Side-chain edits to a minibinder against a fungal class II aldolase/adducin domain protein

The target is a class II aldolase/adducin N-terminal domain-containing protein from leotiomyceta, and the sequence used may cover only one domain of it.

Target sequence: MATTTTSTRTESFTISTAPKDGEGNGRKNTSLNPSGDPGLAFPDDDQTLPPVFTDKYKERQFLKHRLALAFRIFGKHGFGEGVAGHITLRDPIDPNTFWVNPFGMDFSLITEDDLILVDSNGKVIDGGRNRLLNYAAFAIHSEIHHANPKIMCAAHSHSLWGRAFCATGRELQMLSQDACVFYKDHAVYRNFAGVVLDAEEGRHIAACLGKKKALILANHGLLTAGATIEEVVAWFILFEKVCHNQLIADASSAGSGVPLVEIGPAEAQSTWEALGHSRAGYFMGLPKFQVAEWEEFGERTFLGKGLEPL

The starting design is a 64-residue minibinder: VDSDDILAAVALLDSDLGDDEVLARLREIWEDEDDLEMFATHMATTDNPKQREMAKRVLKRMGV

The site centers on a target helix carrying R203, H204, A206, A207 and C208, followed by a loop with G210 and K211. On one side lie V188 and Y189 in a strand and R190 and N191 in a loop. On the other lie E143 and A147 in a second helix, with N148 just beyond it.

In the starting design, binder helix 1 meets the strand and the central helix, while binder helix 3 spans the two target helices and reaches K211. All structures and outcomes here are computational predictions, not assay measurements. Each variant is compared with the template, the best design up to that point.

L7F, in binder helix 1, is predicted to boost binding. The leucine only grazes target H204, whereas the phenylalanine rests against Y189, N191 and H204. The larger, flat ring probably bridges a space between the target's strand and central helix that leucine leaves open. This variant becomes the template.

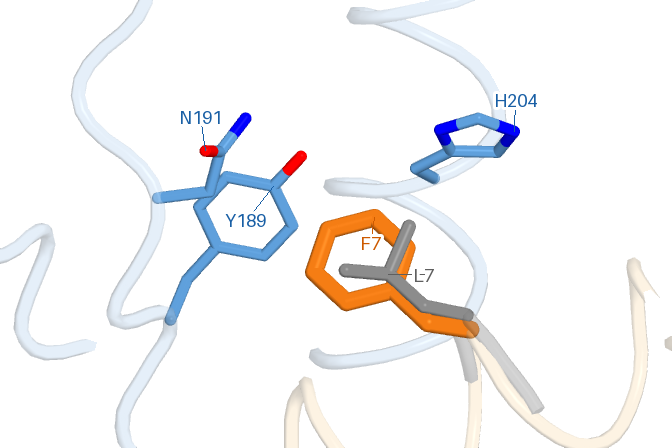
L7F is shown with the old side chain in gray, the new one in orange, and target Y189, N191 and H204 in blue. Only one of the repeated predictions is pictured each time, with dashes for its possible hydrogen bonds; the discussion ignores those that don't recur across predictions.

H42W, in helix 3, is predicted to bind far worse. The histidine hydrogen-bonds to target E143 and sits among H146, A147 and R203. With tryptophan the binder cannot be placed reliably, so there are no new contacts to interpret. The fused rings may be the wrong size or shape for this space between two helices. The template keeps H42.

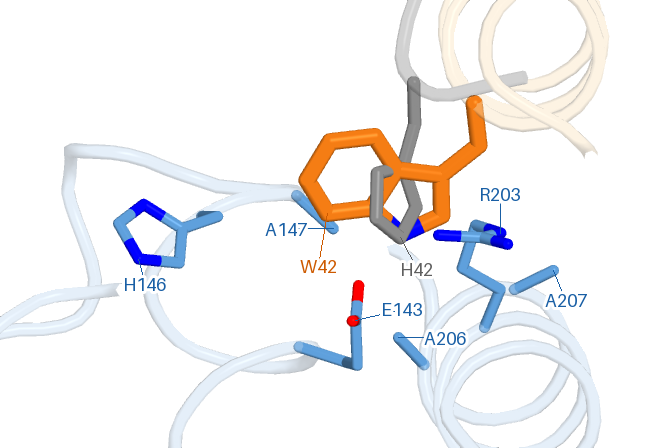
H42W is shown with target E143, H146, A147, R203, A206 and A207.

The S3D variant, edited in helix 1, is expected to be a weaker binder. The serine lies against target Y189, hydrogen-bonds to the backbone of R190, and pairs its own backbone with that of V188. Aspartate bonds to the backbones of R190 and N191 but loses the V188 pairing. That main-chain bond may be worth more than the added contacts, and the edit is dropped.

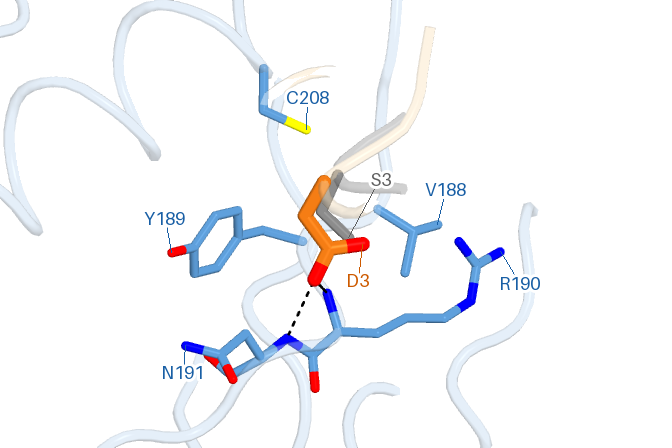
S3D is shown beside target V188, Y189, R190 and N191.

At the same position, S3I is predicted to diminish binding greatly. No dependable arrangement of the complex emerges. Isoleucine is branched and has no hydroxyl, so it plausibly obstructs the close approach that serine makes to target V188 and R190. Both replacements suggest a need for a small polar residue, and S3 stays.

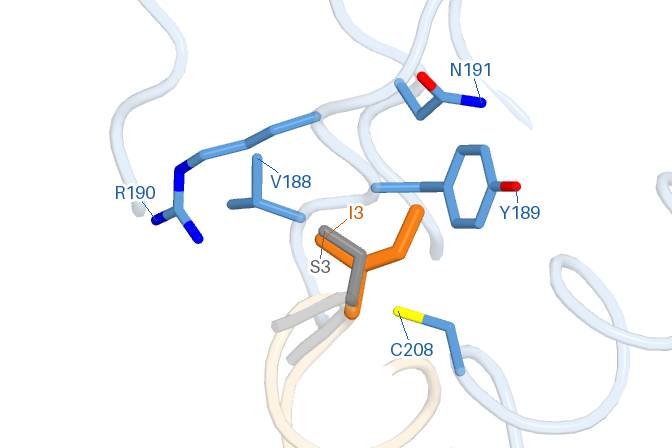
S3I is laid onto the earlier design's pose, near target V188, Y189, R190 and N191.

With H42E in helix 3, the design is predicted to bind worse. Glutamate still touches target A147 and R203, but the hydrogen bond to E143 gives way to two negative charges close together, a likely source of repulsion. Nearby, binder T46 and D47 lose their hold on target R203, while binder T45 gains hydrogen bonds to it and T46 bonds to target E200. These gains apparently do not compensate, and the template is unchanged.

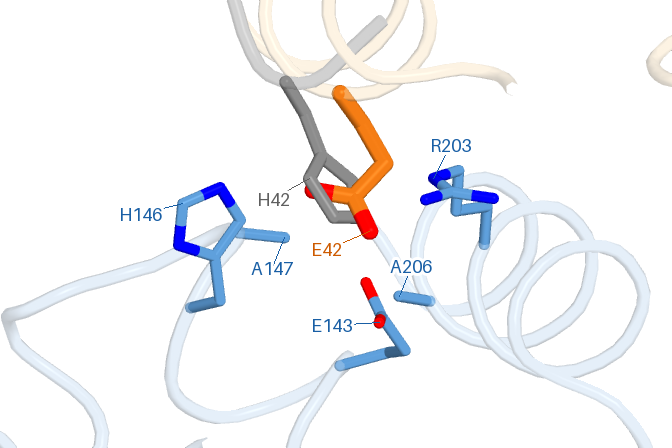
H42E is shown among target E143, H146, A147 and R203.

I6F, in helix 1, is expected to give a much weaker binder. The isoleucine nestles against H204, A207 and C208 on the central target helix, and the variant yields no trustworthy model of the complex. A rigid ring probably overfills a spot that isoleucine already fits, so I6 is retained.

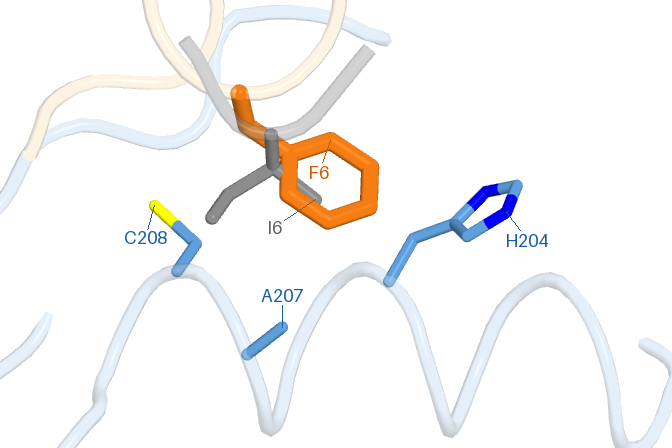
I6F is shown facing target H204, A207 and C208.

M38R, in helix 3, is predicted to diminish binding sharply. Methionine lies against target N148, G210 and K211, but with arginine the binder's position becomes uncertain. One likely cause is the exchange of a nonpolar contact for a positive charge beside that of K211. The edit is not kept.

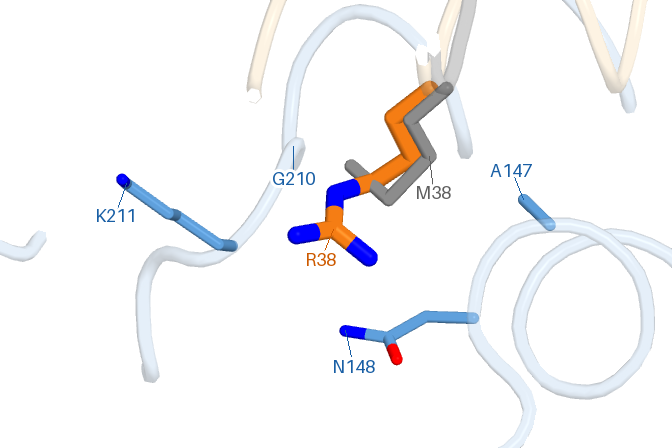
M38R is shown with target A147, N148, G210 and K211.

The D35W variant, also in helix 3, is predicted to bind much worse. The aspartate rests on target K211 and forms a salt bridge with it. Tryptophan cannot pair charges and adds considerable bulk. Either could be responsible, since the modelled complex is too uncertain to separate them. D35 remains.

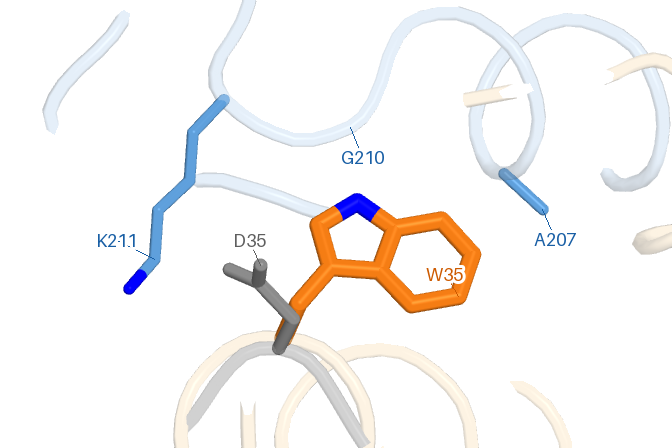
D35W is laid onto the earlier design's pose, near target A207, G210 and K211.

M43W, in helix 3, is expected to make a stronger binder. Methionine hardly reaches target R203, while tryptophan covers R203, H204 and A207. The surrounding contacts shift too. Target R203 gains hydrogen bonds from binder H42 and T45, and loses its hydrogen bond to binder T46 and its salt bridge to D47. Binder D35 also stops packing against target K211. The broad aromatic face may supply the benefit, although the rearranged bonds could contribute. The template now carries L7F+M43W.

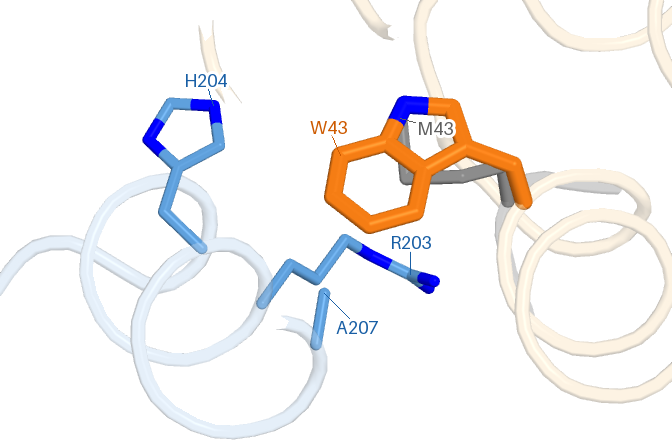
M43W is shown against target R203, H204 and A207.

At the neighboring position, H42Y is predicted to bind better. Tyrosine keeps the hydrogen bond to target E143 and the backbone hydrogen bond with R203. It gives up histidine's other bond to R203, but extends the packing from A147 and R203 to H146, A206 and A207. A single ring tipped with a hydroxyl seems to fill this space without tryptophan's width or glutamate's charge, though those were tried on an earlier template. H42Y is carried forward.

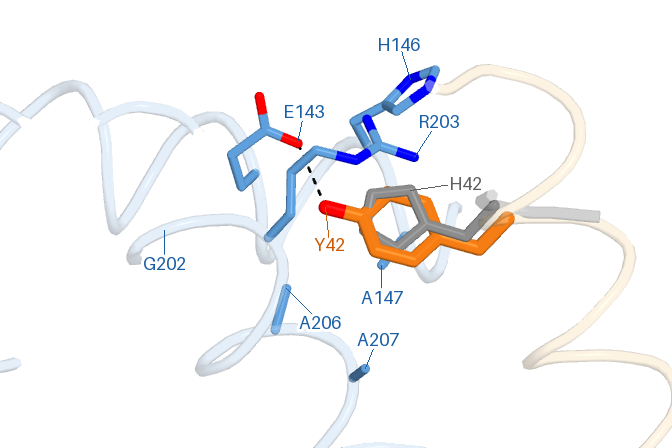
H42Y is shown among target E143, H146, A147, R203, A206 and A207.

M38F, a helical turn away, is predicted to boost binding. Phenylalanine preserves methionine's contacts with target N148, G210 and K211 and also reaches A147. An uncharged ring can lie against a glycine backbone and the hydrocarbon stem of a lysine, which may explain why it suits a position where arginine does not. The edit joins the template.

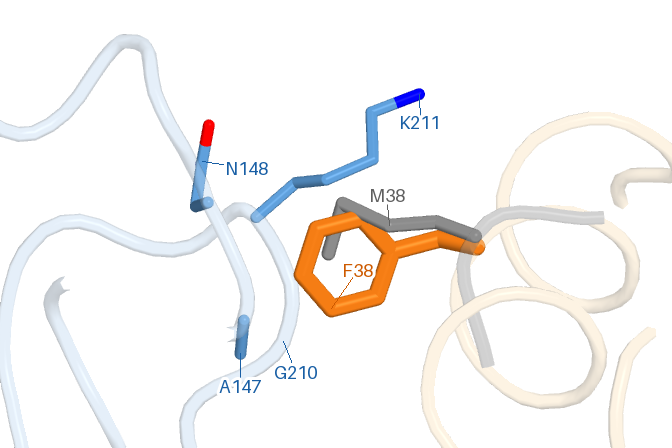
M38F is shown beside target A147, N148, G210 and K211.

T46D, in the loop after helix 3, leaves predicted binding about the same. Threonine only brushes target R203, whereas aspartate lies against it and forms a salt bridge, and binder D47 regains its own bridge to that arginine. The added contacts bring no clear benefit, perhaps because exposed charges are already well satisfied by water. The template keeps T46.

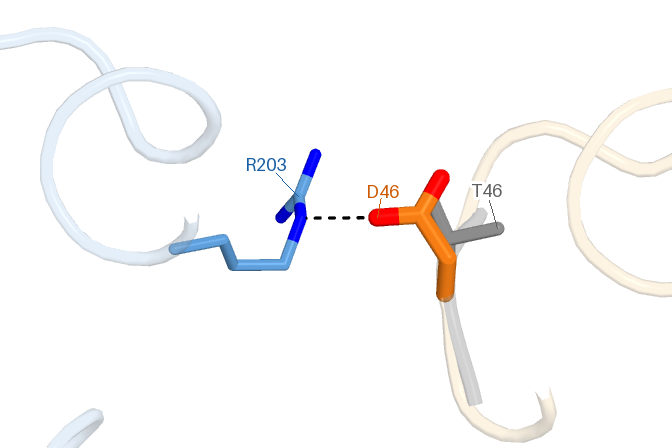
T46D is shown next to target R203.

The W43N variant, in helix 3, is expected to be a weaker binder. Tryptophan's packing across target R203, H204 and A207 shrinks to a marginal contact with R203. The short, polar asparagine probably leaves this face of the helix uncovered, and W43 stays.

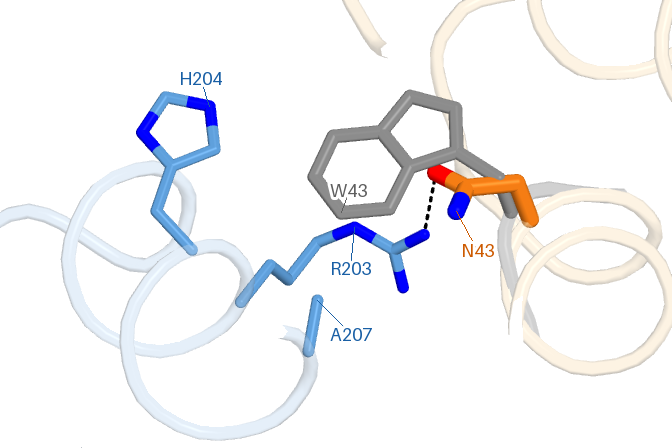
W43N is shown with target R203, H204 and A207.

W43Y is predicted to bind about as well as the template. Tyrosine only skims target R203, H204 and A207, where tryptophan packs closely, so the contacts alone do not explain the tie. Taken with methionine and asparagine, it suggests that an aromatic ring matters more here than the tightness of its fit. The template retains W43.

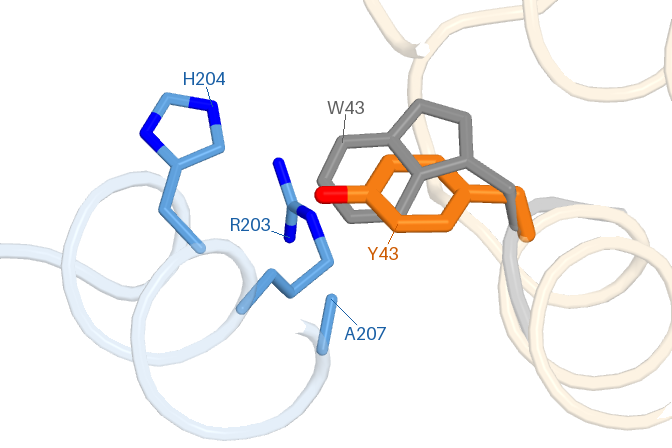
W43Y is shown facing target R203, H204 and A207.

The best design overall is L7F+M38F+H42Y+M43W. It is predicted to bind far better than the starting design, and its interface is modelled with confidence.

Final sequence: VDSDDIFAAVALLDSDLGDDEVLARLREIWEDEDDLEFFATYWATTDNPKQREMAKRVLKRMGV

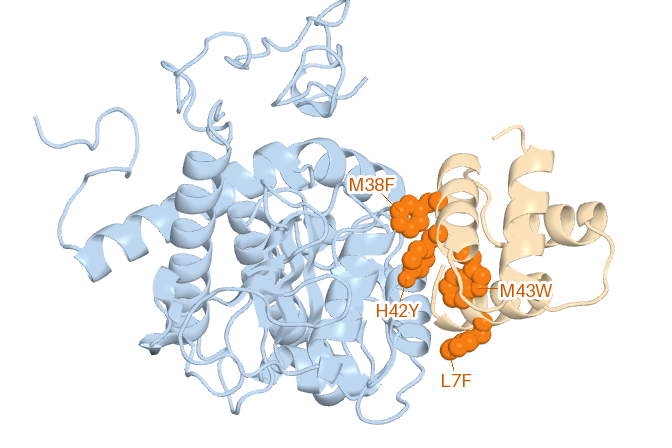
The whole final complex is shown with the target in pale blue, the binder in pale orange, and the side chains of L7F+M38F+H42Y+M43W as orange spheres.

Against this target, the predictions favor aromatic side chains on and around the central helix. Binder F7 spans target Y189, N191 and H204, and binder F38 covers A147, N148, G210 and K211. Binder position 42 does best with tyrosine, which packs between the target helices while hydrogen-bonding to E143, and position 43 accepts tryptophan or tyrosine. The predictions also favor keeping three smaller binder residues: S3 for backbone pairing with the target strand, aliphatic I6 against the central helix, and acidic D35 opposite target K211.

Added bulk is not favored everywhere. The predictions argue against isoleucine or aspartate at binder position 3, phenylalanine at 6, and tryptophan at 35 or 42, as well as a short polar residue at 43. They also disfavor like charges, whether an acid at 42 beside target E143 or a base at 38 beside target K211. Extra salt bridges from the binder loop to target R203 offer no clear predicted gain.